Side-chain substitutions in a minibinder against EspC

The target is the excreted virulence factor EspC (Type VII ESX diderm) of Actinoplanes consettensis.

Target sequence: MSDRGVAGSLYDIWHAGSVLMPQLSGQVRDAWSSLARTEYDDLVTFDRPYDVFGSATVELQQEIAQLRYALEATLEEMYENVDLIGDALVTTADSYQNVDTGAYEMFDKMRLPADEKFPQ

Starting minibinder sequence: MSFEEIAKLAKSSKSDEDLREFARSSLKLLEEGDDLFDKISLAIEFAKLYIDAIKKYRKKKKK

Predicted structure:
């Protein structure tokens, strides 16, 4: 595999880690934020006197709260884990400097915005 | 219950029991997923469904 072929693969790994994973974790964080904004309204909606509305209202409140907490916890874990995966991908690409300096230098030029100002 | 069936349930919820079934089915489907990316897609869609379902329920209860 040529240095340019290896550099292209490193760029794909780096791009996944530095661009695509943060975009994905951003989408997850946006979903989390949307859910969090409704938390107070949900608590008020389902916080009703038992004896006026019966036992079905209490069970509904508990099940909806359980789902909400599971969603919040899942989304938070996800955007944290996606960010960690992104960091690991970037680290993997950067560590290739120790394996093939020629391919790494070519990859490094492909990714830096300061180099892109027409270094052609 | 599949995600598509749960989505139909959320959109057509007519009673407290329908909303309870939505919550229980959603939790079960979320717990069955082991793949991070499958869980991410599912969780984002459930958050949207949750928000919409609660808005509809709240509007019904204002009357």
């Amino acid at each position: 595999m040529s240095d340019r072929g290896v550099a292209g693969s490193l760029y794909d790994i780096w791009h996944a880690g530095s661009v695509l994973m943060p975009q994905l974790s951003g989408q997850v964080r946006d979903a989390w934020s949307s859910l969090a904004r409704t938390e107070y309204d949900d608590l008020v909606t389902f916080d009703r006197p038992y004896d006026v509305f019966g036992s079905a209202t209490v069970e509904l409140q508990q099940e909806i709260a359980q789902l909400r907490y599971a969603l919040e916890a899942t989304l938070e874990e996800m955007y944290e884990n996606v960010d960690l995966i992104g960091d690991a991908l970037v680290t993997t690409a950067d560590s290739y400097q120790n394996v093939d300096t020629g391919a790494y230098e070519m990859f490094d030029k492909m990714r830096l915005p300061a180099d892109e100002k027409f270094p052609q | 219950m599949s995600f598509e069936e749960i989505a139909k349930l959320a959109k057509s919820s007519k009673s407290d029991e329908d909303l309870r079934e939505f919550a229980r089915s959603s939790l079960k489907l979320l717990e069955e997923g082991d793949d991070l990316f499958d869980k991410i897609s599912l969780a984002i869609e459930f958050a949207k469904l949750y928000i919409d379902a609660i808005k509809k329920y709240r509007k019904k209860k204002k009357k």

All structures and binding effects described here are computed predictions, not measurements.

The first mutant combines Arg20→Phe, Phe22→Tyr and Arg24→Tyr on the binder's second helix. Arg20 forms salt bridges with target Glu59 and Glu63, Arg24 also pairs with Glu63, and Phe22 touches target Leu67. Its predicted affinity is lower than that of the starting design, which remains the best design so far. No reliable bound arrangement emerges. Uncharged rings cannot replace salt bridges to an acidic patch, a plausible cause, although the substitutions are not tested separately.

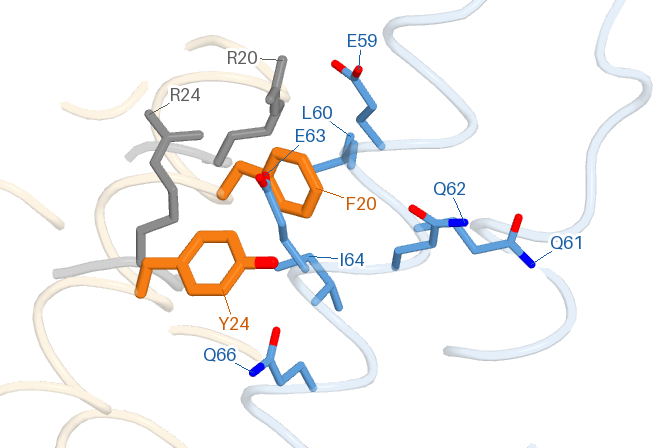
Arg20→Phe and Arg24→Tyr, overlaid on the earlier pose near target Glu59 and Glu63, with old side chains gray, new ones orange and target residues blue. The close-ups each come from a single predicted structure, whose polar contacts are dashed; the text goes by what most predictions agree on, which may be fewer bonds.

Ser26→Gln and Ile44→Trp enlarge binder residues that touch target Leu67 and the target's Val28 and Ala31, respectively. The pair pushes predicted binding downward and is dropped. The model cannot place this mutant with confidence; either larger side chain might crowd the interface.

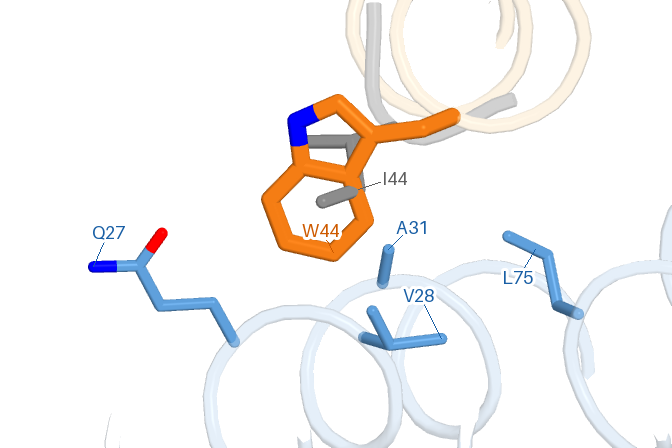
Ile44→Trp with target Val28, Ala31 and Leu75.

Ala23→Val comes with Lys61→Tyr. Binder Ala23 lies against target Glu63 and Leu67, while Lys61 has no lasting contact. These substitutions are predicted to render the binder less potent at binding the target. The docking is uncertain, but a branched valine may fit poorly where only a methyl group sat.

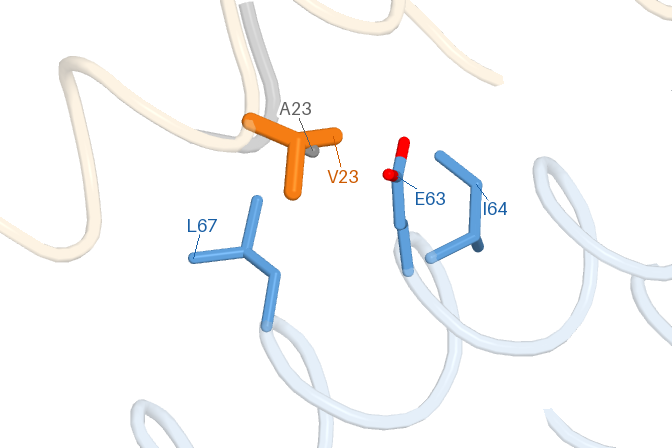
Ala23→Val with target Glu63, Ile64 and Leu67.

In the mutant with Leu19→Val and Ser26→Asp, the original leucine meets target Phe46, Leu60 and Ile64, and the serine meets target Leu67. On this prediction, binding would be weaker. Without a dependable complex, the cause is conjecture: valine shortens the reach into a hydrophobic cluster, and aspartate puts a charge beside a leucine.

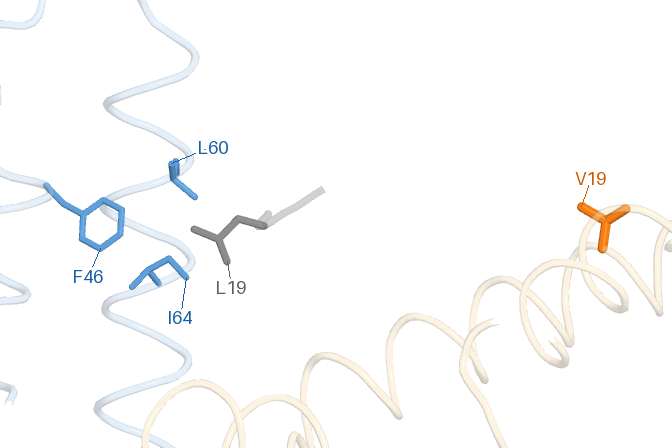
Leu19→Val, overlaid on the earlier pose, with target Phe46, Leu60 and Ile64.

Ala23→Gly removes the methyl group facing target Glu63 and Leu67, and Leu30→Glu replaces a side chain touching target Leu71. Computed affinity is lower than for the best design so far, and the binder's position is unresolved. Glycine tends to destabilize helices and glutamate suits nonpolar surfaces poorly, so either could be responsible.

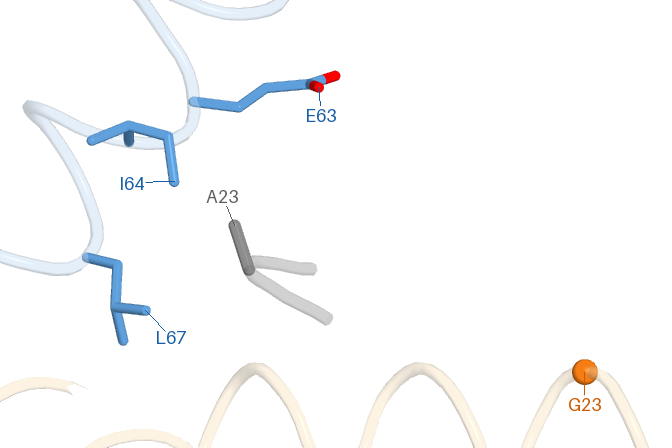
Ala23→Gly, overlaid on the earlier pose, with target Glu63, Ile64 and Leu67.

Ala23→Tyr puts a ring at that same site, while Ile40→Val shortens a third-helix residue touching target Leu24 and Met78. Together they push predicted binding downward. Again no trustworthy complex forms in the model. Tyrosine may be too bulky, or valine too short to fill its space.

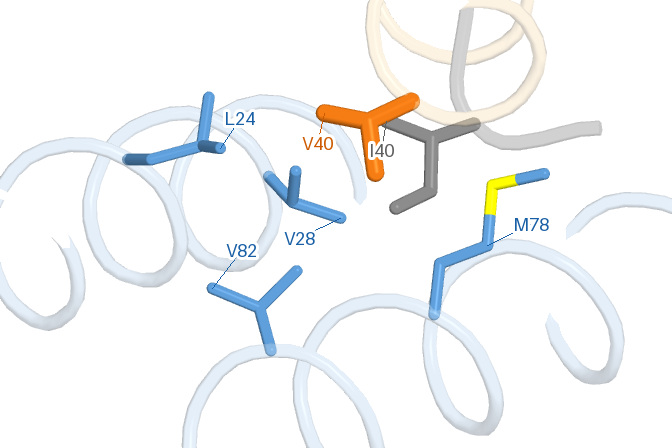
Ile40→Val with target Leu24, Val28, Met78 and Val82.

Ile44→Phe alone alters the binder residue facing target Val28 and Ala31. It leaves the binder about equally potent in the prediction and is not adopted. The ring trades those partners for target Leu75, with contacts both gained and lost elsewhere. The site apparently accepts some extra bulk without rewarding it.

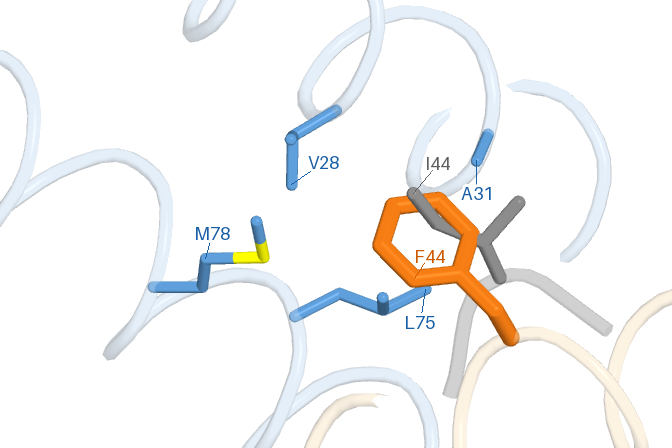
Ile44→Phe with target Val28, Ala31, Leu75 and Met78.

Ile40→Met changes the side chain that meets target Leu24 and Met78. On this prediction, binding would be much stronger, and the mutant becomes the best design so far. Methionine keeps both partners and reaches target Val28. Binder Leu30 and Ala43 gain contact with target Ala70 and Thr74, respectively, while binder Leu27 loosens. A long, flexible, unbranched side chain probably fills this hydrophobic recess better than isoleucine does.

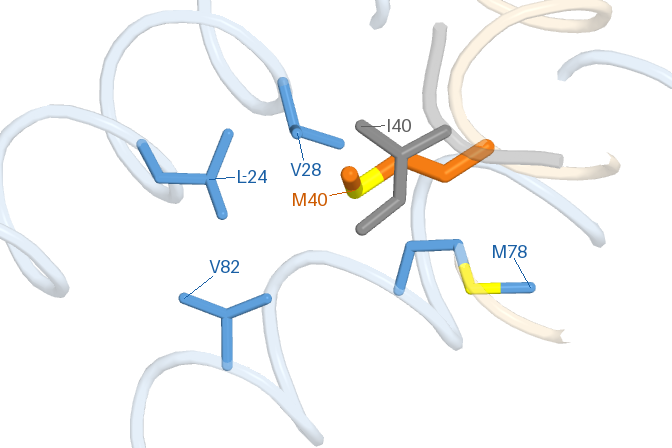
Ile40→Met with target Leu24, Val28, Met78 and Val82.

On the Met40 background, Ala43→Thr enlarges a residue lying against target Thr74 and Leu75. Predicted affinity is far lower, so alanine stays. Threonine retains these neighbors and adds target Met78, showing that more contact need not mean a better fit. Its branched side chain probably needs more room than these closely spaced helices allow.

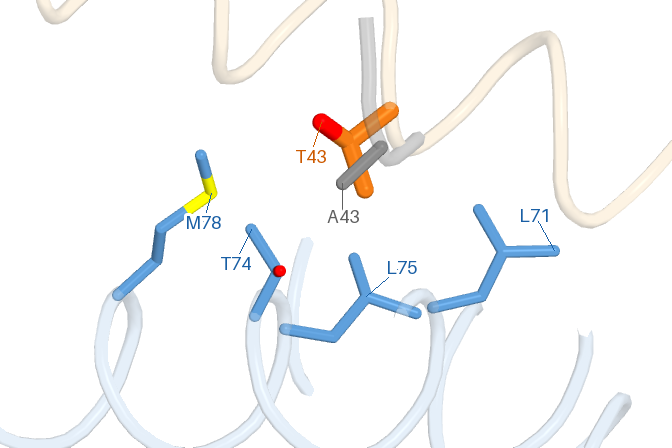
Ala43→Thr with target Leu71, Thr74, Leu75 and Met78.

Leu19→Val, Tyr50→Ser and Arg58→Gln are made together. Binder Leu19 touches target Leu60 and Ile64. Tyr50 lies among target Leu35, Ile64 and Leu67 and hydrogen-bonds to Asp42 and Arg68, while Arg58 forms a salt bridge with target Asp42 and a hydrogen bond with Thr45. The combination pushes predicted binding sharply downward. The binder shifts: Val19 keeps only target Leu60, Ser50 meets only target Thr38, and Gln58 has no stable partner. Losing tyrosine's combined packing and hydrogen bonding is a likely contributor, though all three sites suffer.

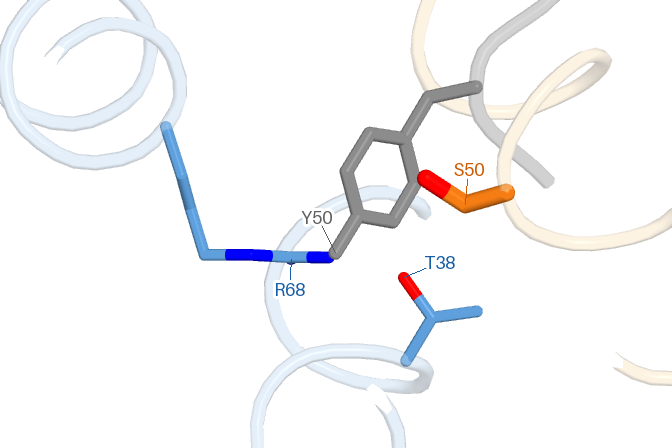
Tyr50→Ser with target Thr38 and Arg68, the old binder overlaid on the new pose.

Another mutant carries Ala23→Met, Arg24→His and Arg58→Thr. Binder Ala23 sits against target Glu63, Ile64 and Leu67, and the arginines pair with target Glu63 and Asp42, respectively. The changes are expected to render the binder less potent. Met23 extends toward target Arg68 and Leu71, His24 only grazes target Leu67, and Thr58 keeps the hydrogen bond to target Thr45. The lost salt bridges may matter, as may methionine's bulk, since binder Phe22 and Ser26 lose their hold on target Leu67.

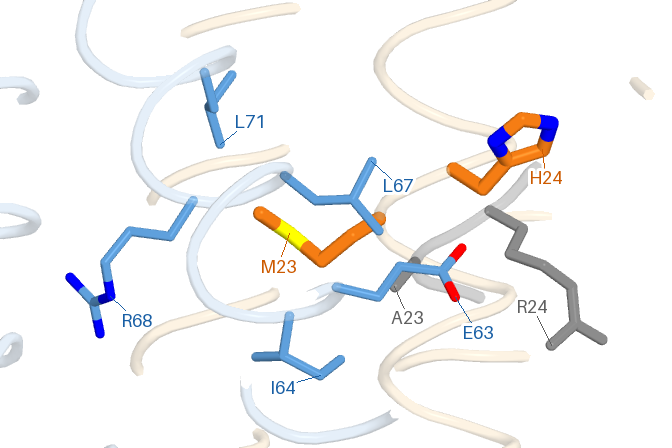
Ala23→Met and Arg24→His with target Glu63, Ile64, Leu67, Arg68 and Leu71.

Tyr57→Phe removes the hydroxyl from a binder ring resting on target Thr45, Phe46 and Leu60. On this prediction, binding would be weaker. The new ring only brushes target Thr45, Phe46 and Arg48, and new salt bridges elsewhere do not compensate. The hydroxyl may help seat the ring, although no hydrogen bond is evident to explain this.

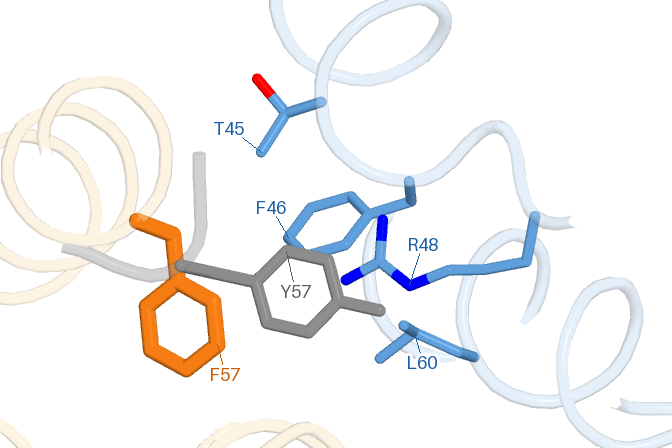
Tyr57→Phe with target Thr45, Phe46, Arg48 and Leu60.

Leu9→Ile is paired with Leu36→Phe. Binder Leu9, in the first helix, makes no steady contact with the target, whereas Leu36 touches target Met78. Computed affinity is higher, and both substitutions enter the best design so far. Ile9 stays out of the interface, while Phe36 spreads across target Met78, Asn81 and Val82. That broader coverage is the likelier explanation, though an indirect effect of Ile9 is not excluded.

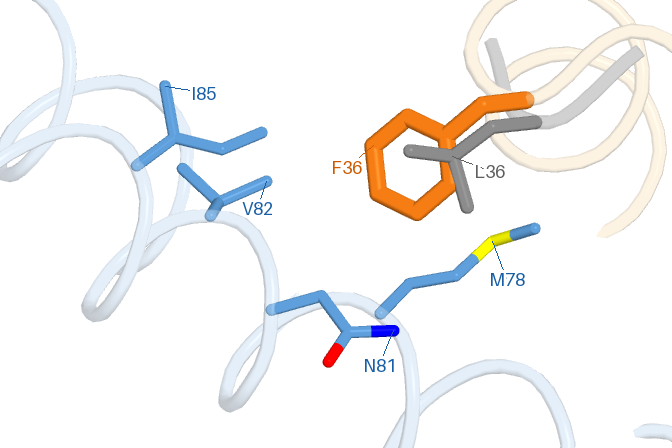
Leu36→Phe with target Met78, Asn81, Val82 and Ile85.

Leu27→Met accompanies the reversal Phe36→Leu. Binder Leu27 only skims target Gln66, Leu67 and Ala70, while Phe36 covers target Met78, Asn81 and Val82. The pair pushes predicted binding downward and is discarded. Met27 settles against target Leu67 and Ala70, but Leu36 retreats to Met78 alone. This supports a role for the ring at position 36, with the caveat that Met27 could also carry a cost.

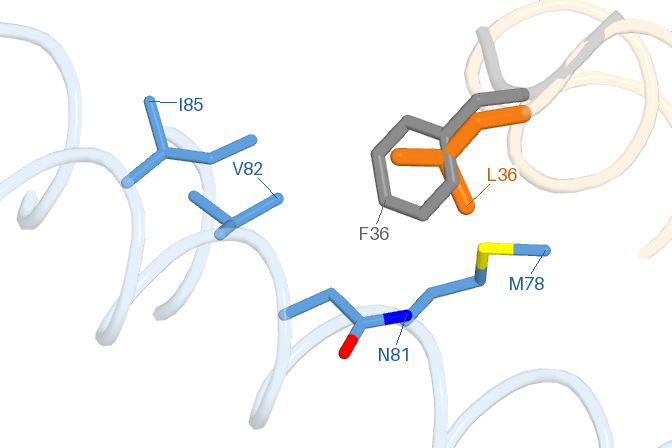
Phe36→Leu with target Met78, Asn81, Val82 and Ile85.

Lys61→Asp reverses a binder charge. In the current complex, the lysine hydrogen-bonds to the backbone of target Val44 and Thr45 but lies near the like-charged target Arg48. The substitution renders the binder neither more nor less potent in the model, and lysine is retained. Aspartate forms a salt bridge with that arginine but gives up the backbone bonds, so the effects may cancel.

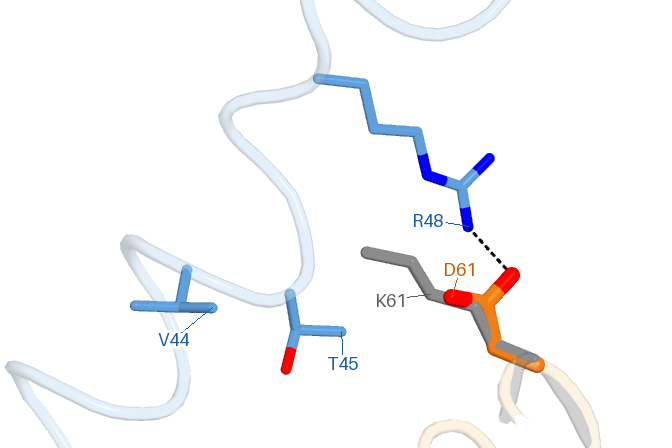
Lys61→Asp with target Val44, Thr45 and Arg48.

Ala43→Ile places a larger nonpolar group at the binder site facing target Thr74 and Leu75. On this prediction, binding would be much weaker, and no credible docking is found. Since polar threonine and nonpolar isoleucine both fare badly here, size or branching is a likelier problem than polarity.

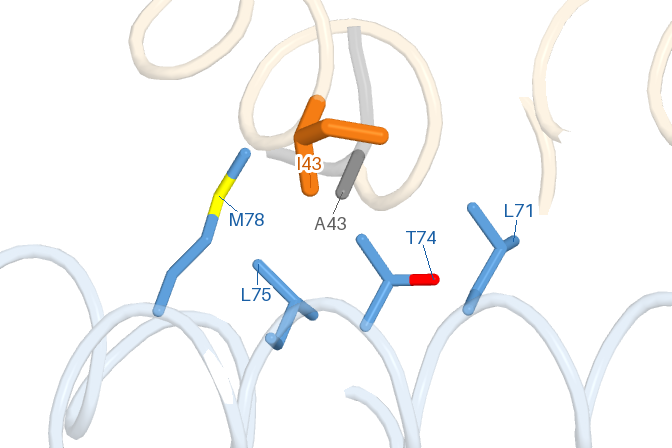
Ala43→Ile with target Leu71, Thr74, Leu75 and Met78.

Ser26→Ala removes a hydroxyl from the binder residue beside target Leu67. Predicted affinity is about the same, and serine stays. Alanine keeps the contact, suggesting that either small side chain suffices.

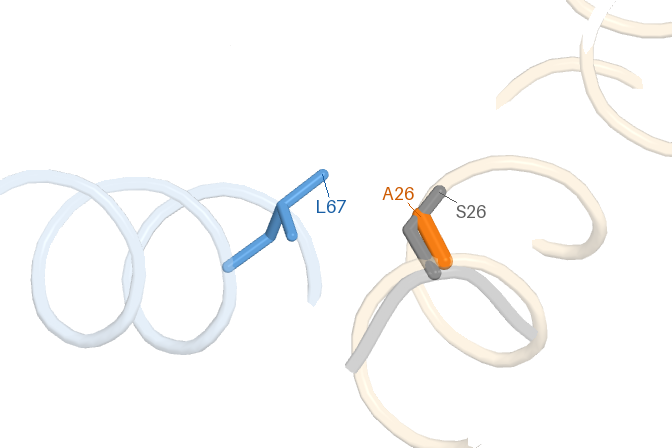
Ser26→Ala with target Leu67.

Leu27→Gln, Leu30→Val and Phe46→Tyr alter binder residues along one target helix. Leu27 lies lightly on target Gln66, Leu67 and Ala70, Leu30 meets Ala70, and binder Phe46 meets target Leu71. The combination pushes predicted binding steeply downward, leaving the complex ill defined. Added polarity and a shorter side chain may spoil a largely hydrophobic seam, but no single substitution can be blamed.

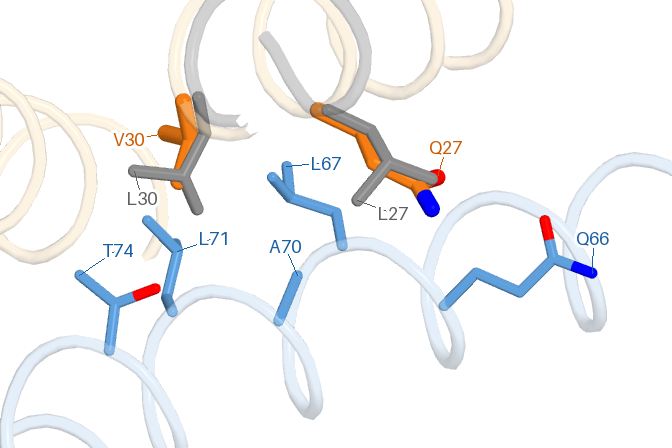
Leu27→Gln and Leu30→Val with target Gln66, Leu67, Ala70, Leu71 and Thr74.

Ile54→Leu is combined with Lys55→Glu and Lys60→Leu. Binder Ile54 touches target Phe46 and Ile64, while neither lysine has a persistent partner. The substitutions are predicted to render the binder more potent, and all are kept. Leu54 touches only target Phe46, binder Glu55 and Leu60 make no steady contacts, and binder Tyr50 regains target Leu71. These contacts do not clearly explain the gain, which might reflect a more stable helix or a subtle repositioning.

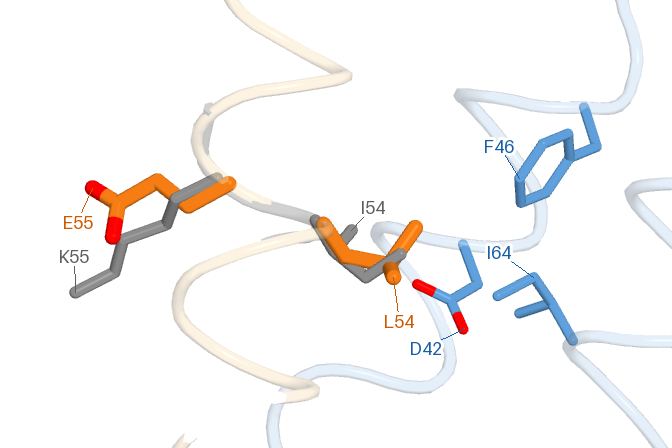
Ile54→Leu and Lys55→Glu with target Asp42, Phe46 and Ile64.

This mutant is the best design overall, carrying Leu9→Ile, Leu36→Phe, Ile40→Met, Ile54→Leu, Lys55→Glu and Lys60→Leu. Its interface is modelled with confidence, and its predicted binding is far stronger than that of the starting design.

Final minibinder sequence: MSFEEIAKIAKSSKSDEDLREFARSSLKLLEEGDDFFDKMSLAIEFAKLYIDALEKYRKLKKK

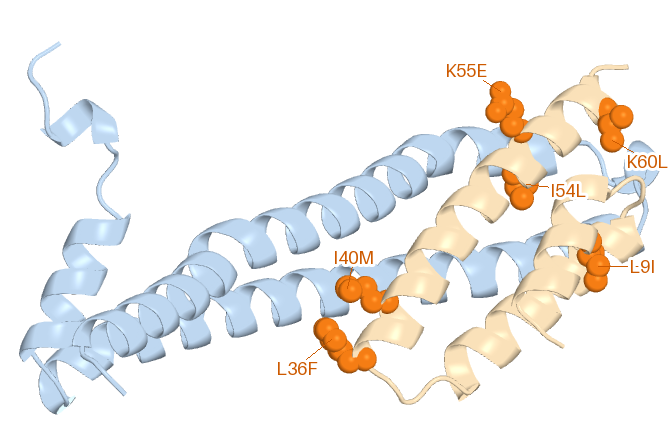
The final complex, with the target pale blue, the binder pale orange and side chains that differ from the start as orange spheres.

The predictions favor a binder whose second and third helices cover the target's hydrophobic surface with closely fitted side chains. The clearest preferences, each tested by a single substitution, are flexible methionine at binder position 40 against target Leu24, Val28 and Met78, small alanine at 43 against Thr74 and Leu75, and tyrosine at 57 against Thr45, Phe46 and Leu60.

Combined substitutions suggest, less firmly, phenylalanine at binder position 36, alanine at 23, leucines at 19 and 30, and tyrosine at 50, whose ring and hydroxyl both appear to engage the target. They also favor arginines at 20 and 24 facing target Glu59 and Glu63, and at 58 near target Asp41 and Asp42. Binder position 26 accepts serine or alanine, 44 isoleucine or phenylalanine, and 61 either charge. The predictions weigh against branched bulk at 43 and, more tentatively, against removing the arginines or introducing shorter or more polar side chains along the hydrophobic seam.